A binder at this site on the biotin carboxyl carrier protein of Lentilactobacillus acetyl-CoA carboxylase faces a chemically mixed surface. Loops rich in aspartate, lysine and serine run beside an exposed proline, tyrosine and methionine, so covering the nonpolar patches also means accommodating charged and hydrogen-bonding groups.

Target sequence: MNIETVRELAKILKENQLSELTYQSGNDRLKLKRALTQPAAPSSPAAPEPAVSDEQNTINATTIGTFYSSKSPDDPPFVSIGDHIEIGDTIGIIEAMKVMNEIKADKAGTVTQILATDGQGVEFDEPLIQLA

Starting binder, a 123-residue nanobody: QVQLVETGGGLVQAGGSLRLSCVASGGALSDYNVGWFRQAPGKERDFVAGISRSGKYTYYQDSVKGRFTISRDNAKNTVYLQMNSLKPEDTAVYYCKAADDRPFLIDSDDGVWGRGTLVTVSS

Co-folded model of the target and the binder:
């Protein structure tokens, strides 16, 4: 096997965008491979996740659990429609696996709608509050 | 720190009634939301009923709604669980829990627990 034959086969592989070429002649065998950049194969399709509206300006649940709108049942809610909130403001609590987690705003804005109800079960990434 | 003692447990026939008391000492129970929980043998401890600090908001597990009534008497530093129409499946150790905020509704380490009182309902 001379080097010119190998060079011609490598050229053919590149020009035709092949990932692998195998050549065998008599006692000679040549296998050429090139890595192709390909889009990541889609992950195995599990059951489709519910589509959430990514077009809305919302603050979403960070975990599955039970949403609470106030610190204690006798207290006023953390936020009300018309309130201006800043990044880092507490907007609610989600109870998950017997742990109470404060949910903090990841966006600033004015509350236009409260989408989750006190005591409501929520899913991961479910919209809780809509902003303007 | 507040300490809680449950009383009023015992043996009762199905269809009967019991009133459990959760008596506080070392602090005012009026500062706390209070929950009742129960643990049957070999099972996790489950929420039964809860009452807010003001007494305005009450909570019940679906299986006890209409049969059990939670109430509080802050002058006596006590929360009650009136249990009517008892069934064998109500057999458990009953615990009260006091917490500042939402943990009175869940089985967690937040807040203060009593030692429990056994309720046995025979068929």
């Amino acid at each position: 096997m001379n080097i010119e034959t190998v060079r011609e086969l490598a050229k053919i592989l590149k020009e035709n965008q092949l990932s692998e070429l195998t050549y065998q002649s008599g006692n000679d065998r040549l296998k050429l491979k090139r890595a192709l950049t390909q889009p990541a194969a889609p992950s195995s399709p599990a059951a489709p996740e519910p589509a959430v509206s990514d077009e809305q300006n919302t603050i979403n649940a960070t975990t599955i659990g039970t949403f609470y709108s106030s610190k204690s049942p006798d207290d006023p809610p953390f936020v009300s429609i018309g309130d201006h909130i800043e990044i880092g403001d507490t907007i609610g609590i989600i109870e998950a696996m017997k742990v109470m987690n404060e949910i903090k705003a990841d966006k600033a804005g004015t509350v236009t709608q409260i989408l989750a109800t006190d005591g409501q079960g929520v899913e991961f990434d479910e919209p809780l509050i809509q902003l303007a | 720190q507040v300490q809680l003692v449950e009383t009023g447990g015992g043996l009762v026939q199905a269809g009967g009634s019991l009133r459990l008391s959760c008596v506080a000492s070392g602090g005012a129970l009026s500062d706390y939301n209070v929950g009742w929980f129960r643990q049957a043998p070999g099972k996790e401890r489950d929420f039964v009923a809860g009452i807010s600090r003001s007494g305005k908001y009450t909570y019940y597990q679906d299986s006890v709604k209409g049969r059990f009534t939670i109430s509080r008497d802050n002058a006596k530093n006590t929360v009650y669980l009136q249990m009517n129409s008892l069934k064998p499946e109500d057999t458990a150790v009953y615990y009260c829990k006091a917490a500042d905020d939402r943990p009175f509704l869940i089985d967690s380490d937040d807040g203060v627990w009593g030692r429990g009182t056994l309720v046995t309902v025979s068929s």

Numbering is sequential along each chain and follows no antibody scheme. All structures and outcomes here are predictions from models, untested by experiment. Each mutant is made from, and compared with, the best design so far, called the parent sequence.

When Asp107Glu is applied in CDR3, binding should persist roughly unchanged. The aspartate rests against target Lys98 and forms a salt bridge with it, whereas the longer glutamate only grazes that lysine. The bridge therefore seems dispensable, at least while the charge is retained. The parent sequence keeps Asp107.

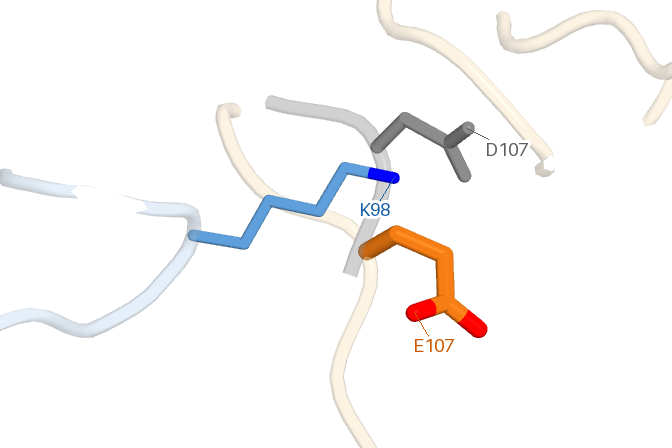
Asp107Glu beside target Lys98, with the old side chain gray, the new one orange and the target blue. Each close-up shows one of several predicted models, with close polar atoms joined by dashes; the text counts only contacts that most of the models share.

Predicted binding after Asp101Arg in CDR3 is greatly reduced. Asp101 lies against target Lys71, near the like charge of target Asp75. Arginine would remove that repulsion, but the mutant cannot be placed reliably on the target. A long, positive side chain may fit poorly beside the lysine.

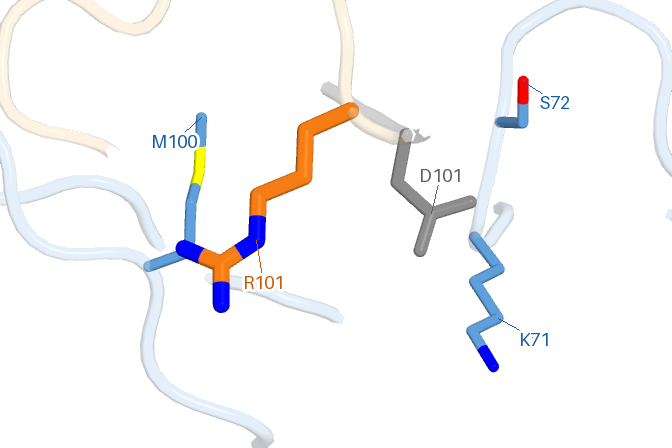
Asp101Arg laid onto the parent's pose, with target Lys71, Ser72 and Met100.

The CDR3 mutant Arg102His is set against the parent sequence, and its modelled binding is far inferior. Arg102 touches target Tyr68, Ser72, Pro73 and Met100, hydrogen-bonds to the backbone and side chain of Ser70, and forms a salt bridge with Asp118. The mutant has no dependable pose; histidine, shorter and mostly neutral, probably cannot span these partners.

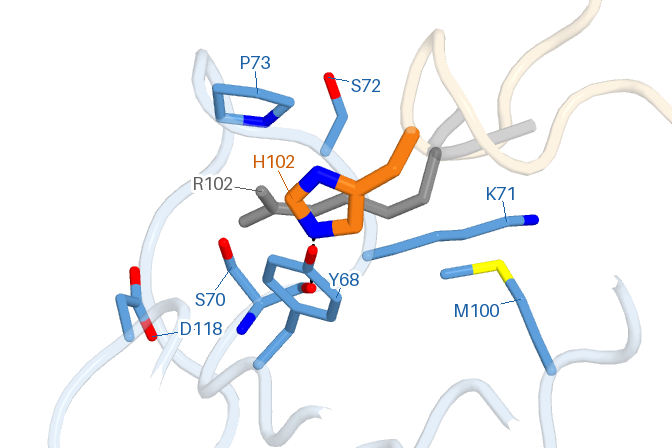
Arg102His among target Tyr68, Ser70, Ser72, Pro73, Met100 and Asp118.

With Ile106Asp in CDR3, binding should weaken. Isoleucine lies across target Glu95, Lys98 and Met100, whose side chains offer nonpolar stretches. The mutant's placement is uncertain, but aspartate would plausibly sacrifice this packing and bring a like charge near Glu95.

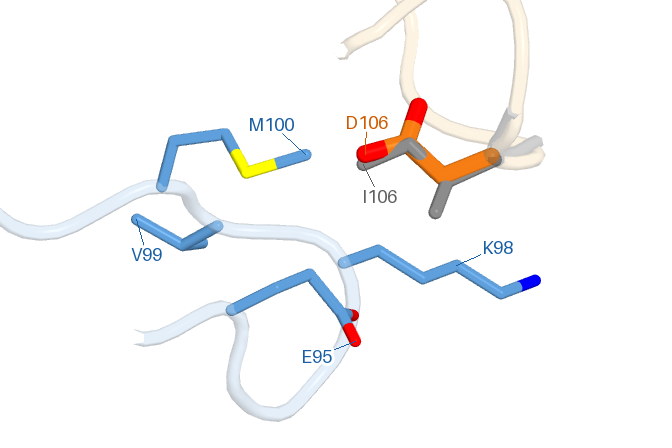
Ile106Asp laid onto the parent's pose, with target Glu95, Lys98, Val99 and Met100.

Binding after Phe104Val, also in CDR3, is predicted to fall sharply. The phenylalanine sits against target Pro73, a favorable pairing of an aromatic ring with proline. No reliable complex emerges for valine, which is presumably too short to provide the same cover.

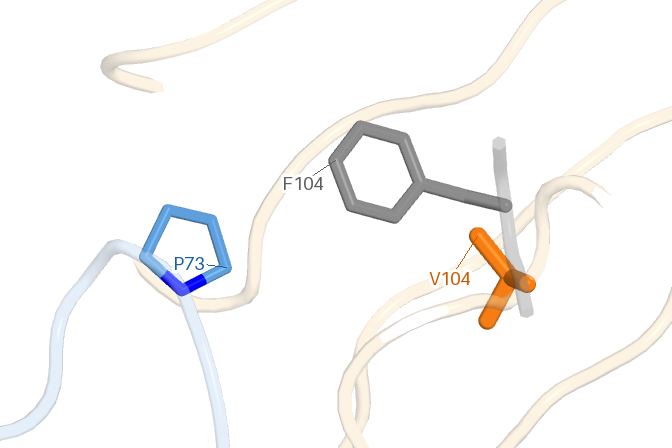
Phe104Val beside target Pro73.

Set against the parent sequence, the CDR2 mutant Ser52Gln is far inferior in computed binding. Serine fits against target Pro73 while hydrogen-bonding to Asp74. Glutamine's contacts cannot be assigned, though its extra length may crowd this close approach.

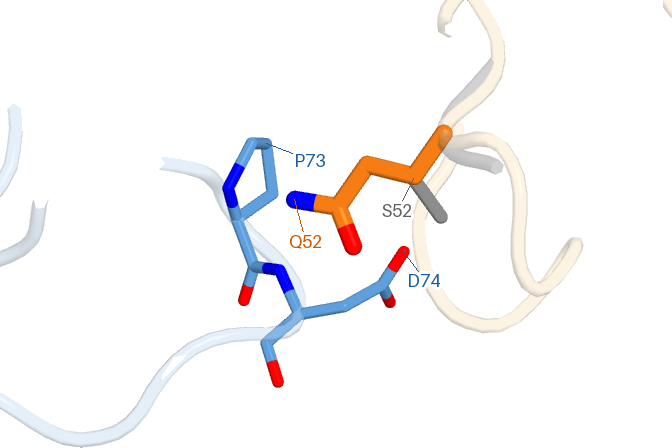
Ser52Gln laid onto the parent's pose, with target Pro73 and Asp74.

When Pro103Tyr is applied in CDR3, binding should strengthen greatly. Proline scarcely reaches target Met100, whereas tyrosine packs against it and hydrogen-bonds to its backbone. Aromatic rings suit methionine's polarizable side chain, which may explain the gain, although removing proline could also relax the loop. This mutant becomes the parent sequence.

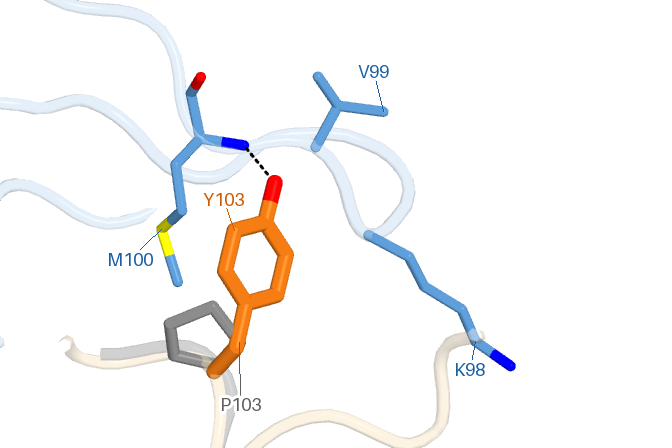
Pro103Tyr with target Lys98, Val99 and Met100.

Predicted binding after Arg102Met is greatly reduced. In the new parent, Arg102 keeps its earlier contacts and adds a backbone-to-backbone hydrogen bond with target Lys71. The mutant finds no trustworthy pose. Methionine is long and flexible, but lacks the guanidinium group that engages target Ser70 and Asp118, a likely cause of the loss.

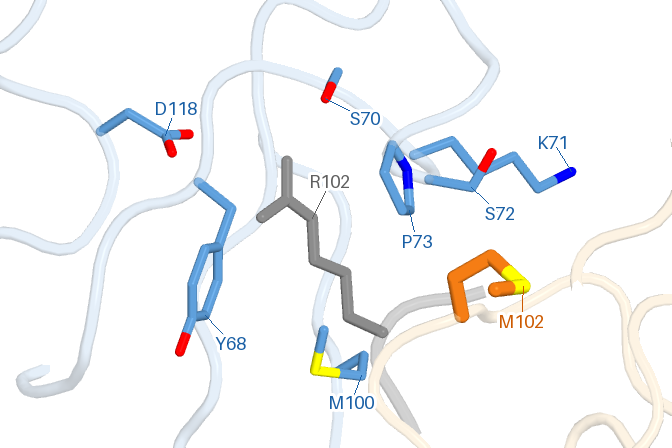
Arg102Met among target Tyr68, Ser70, Lys71, Pro73, Met100 and Asp118.

The CDR2 mutant Arg53Ser is compared with the parent sequence, and its modelled binding is far inferior. Here Arg53 lies against target Asp74, hydrogen-bonds to it through the binder backbone, and forms a salt bridge with target Asp75. Serine could in principle keep the backbone bond, so lost charge and packing are the likelier causes, though the mutant's geometry is unresolved.

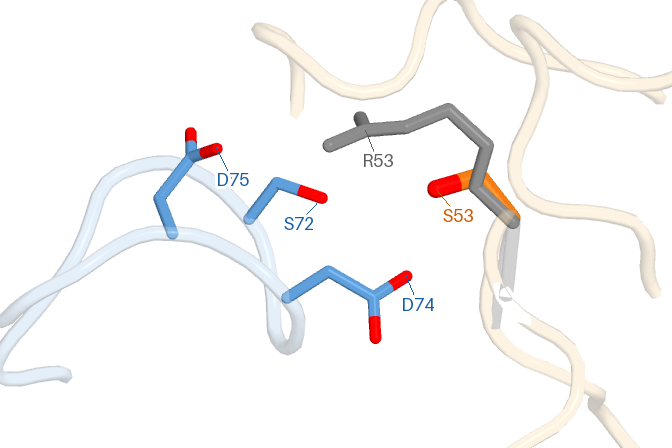
Arg53Ser laid onto the parent's pose, with target Ser72, Asp74 and Asp75.

With Tyr103Trp, binding should weaken. Tryptophan spreads over target Lys98, Val99 and Met100, without tyrosine's hydrogen bond to the Met100 backbone. Wider contact does not help; the bulkier ring may fit less comfortably, and the missing bond need not be the cause.

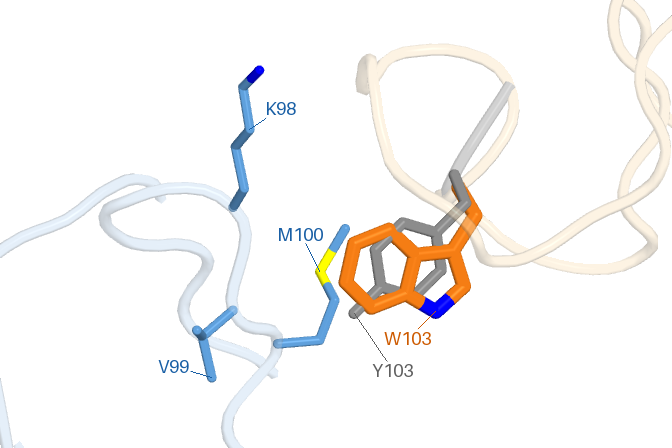
Tyr103Trp with target Lys98, Val99 and Met100.

Binding after Ser52Asp is expected to drop steeply. The swap replaces the hydroxyl that bonds to target Asp74 with a carboxylate likely to repel it, and no convincing pose results. Together with the glutamine mutant, this suggests that the spot beside target Pro73 needs a small, neutral hydrogen-bond donor.

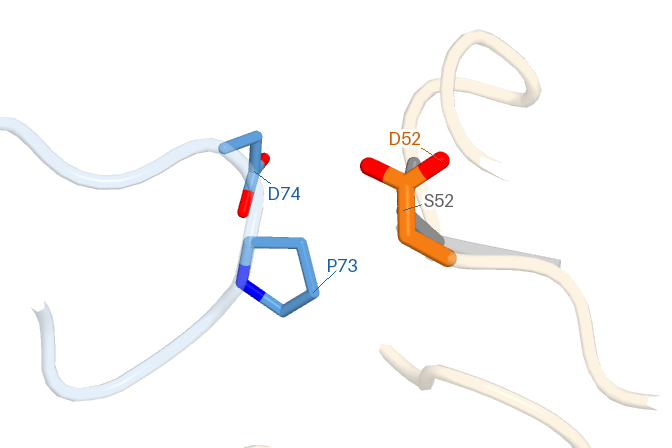
Ser52Asp beside target Pro73 and Asp74.

Against the parent sequence, the CDR1 mutant Asn33Tyr proves far inferior in predicted binding. Asparagine hydrogen-bonds to target Ser72. The mutant cannot be positioned with confidence, but a large ring would probably break that bond and crowd the target loop.

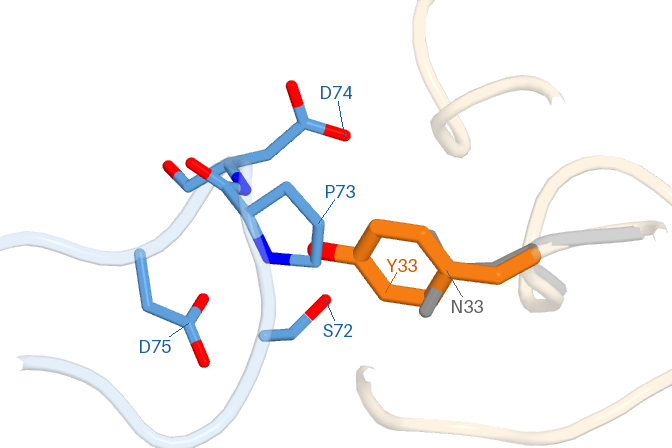
Asn33Tyr laid onto the parent's pose, with target Ser72, Pro73, Asp74 and Asp75.

When Ile106Leu is applied, binding should stay about the same. Leucine covers target Glu95, Lys98 and Met100 as isoleucine does, and binder Arg102 gains packing against target Lys71. Nonpolar bulk seems to matter more here than the position of the branch. The parent sequence retains Ile106.

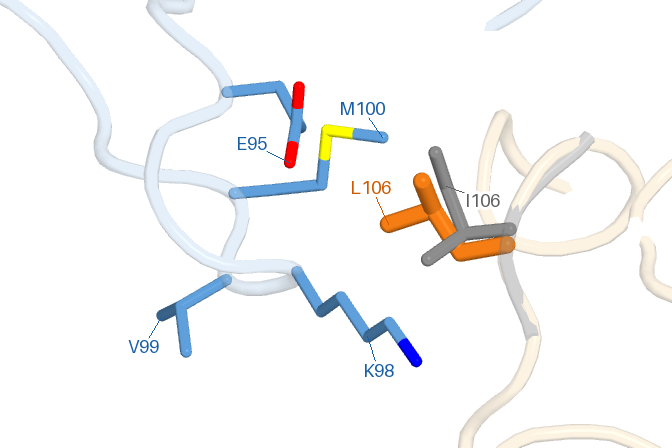
Ile106Leu with target Glu95, Lys98, Val99 and Met100.

Predicted binding after Asp101Gly is improved. Aspartate rests against target Lys71, while glycine only brushes Lys71, Ser72 and Pro73, so new contacts do not explain the gain. Removing a charged side chain may lower the cost of shedding water or let CDR3 settle, and either reading is compatible with the arginine result. The swap joins Pro103Tyr in the parent sequence.

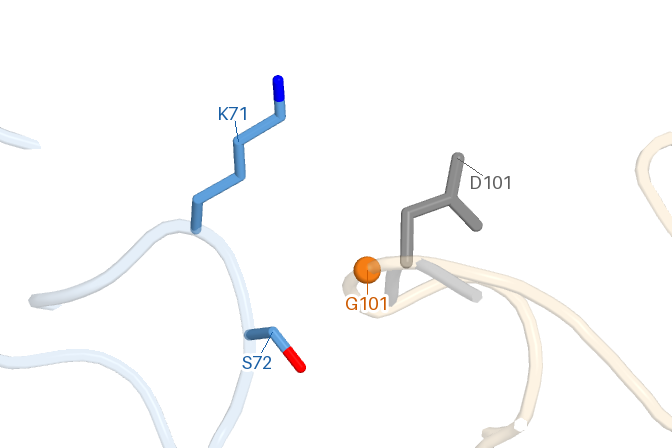
Asp101Gly with the old binder laid onto the new pose, beside target Lys71 and Ser72.

The Tyr103Phe mutant is set against the parent sequence, and its computed binding is essentially indistinguishable. Both rings lie against target Met100, and in this parent the tyrosine no longer shows its bond to the target backbone. The ring thus appears more important than the hydroxyl. Tyr103 stays.

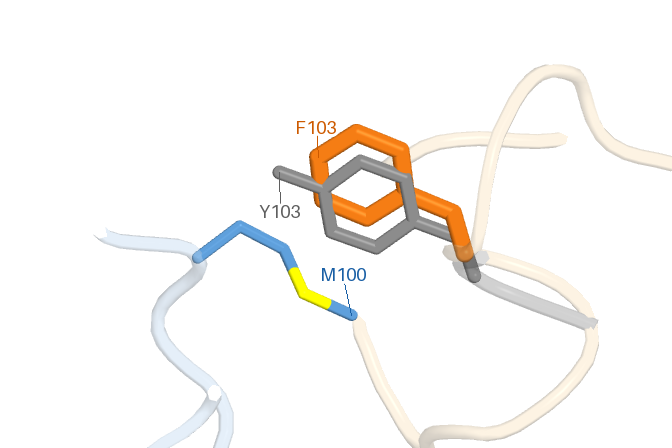
Tyr103Phe beside target Met100.

With Arg102Leu, binding should weaken. Leucine preserves packing against target Tyr68, Pro73 and Met100 and adds Ile93, but loses the hydrogen bonds to Ser70 and the salt bridge with Asp118. Nonpolar contact apparently cannot replace those polar links.

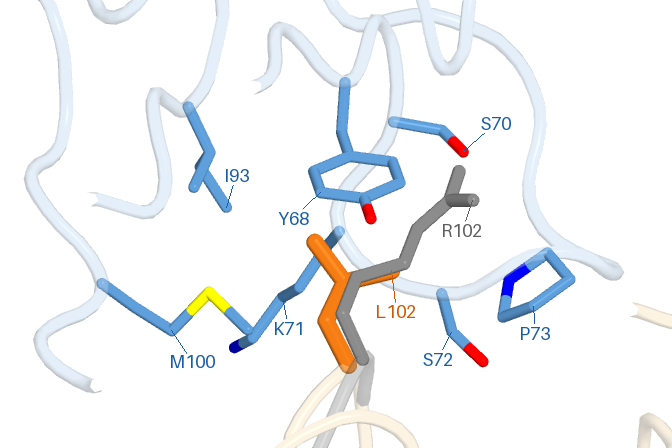
Arg102Leu among target Tyr68, Ser70, Pro73, Ile93 and Met100.

The best design overall is Asp101Gly/Pro103Tyr, which has a confidently modelled interface and is predicted to bind far better than the starting nanobody.

Final sequence: QVQLVETGGGLVQAGGSLRLSCVASGGALSDYNVGWFRQAPGKERDFVAGISRSGKYTYYQDSVKGRFTISRDNAKNTVYLQMNSLKPEDTAVYYCKAADGRYFLIDSDDGVWGRGTLVTVSS

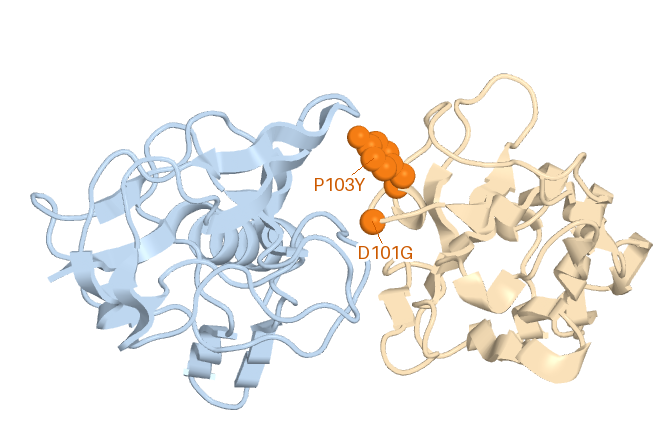
The final complex, with the target pale blue, the binder pale orange and the Asp101Gly/Pro103Tyr positions as orange spheres.

For this target, the predictions favor a binder that surrounds Pro73 and pairs with the polar groups around it. Binder Arg102 is central, joining nonpolar packing to bonds with target Ser70 and Asp118. Along the target's Ser72 to Asp75 loop, the models prefer compact hydrogen-bonding residues at binder positions 33 and 52, arginine at 53 and phenylalanine at 104. Binder Ser54, Tyr57 and Tyr59 also meet this loop, and Leu105 meets target Tyr68, but none of these is varied.

Near target Met100, the predictions favor tyrosine or phenylalanine at binder position 103 and isoleucine or leucine at 106. Glycine is preferred at 101, and either acidic residue serves at 107. They disfavor replacing Arg102, shrinking Arg53 or Phe104, adding bulk at 33, 52 or 101, enlarging 103 to tryptophan, and placing aspartate at 52 or 106, next to the target's own carboxylates.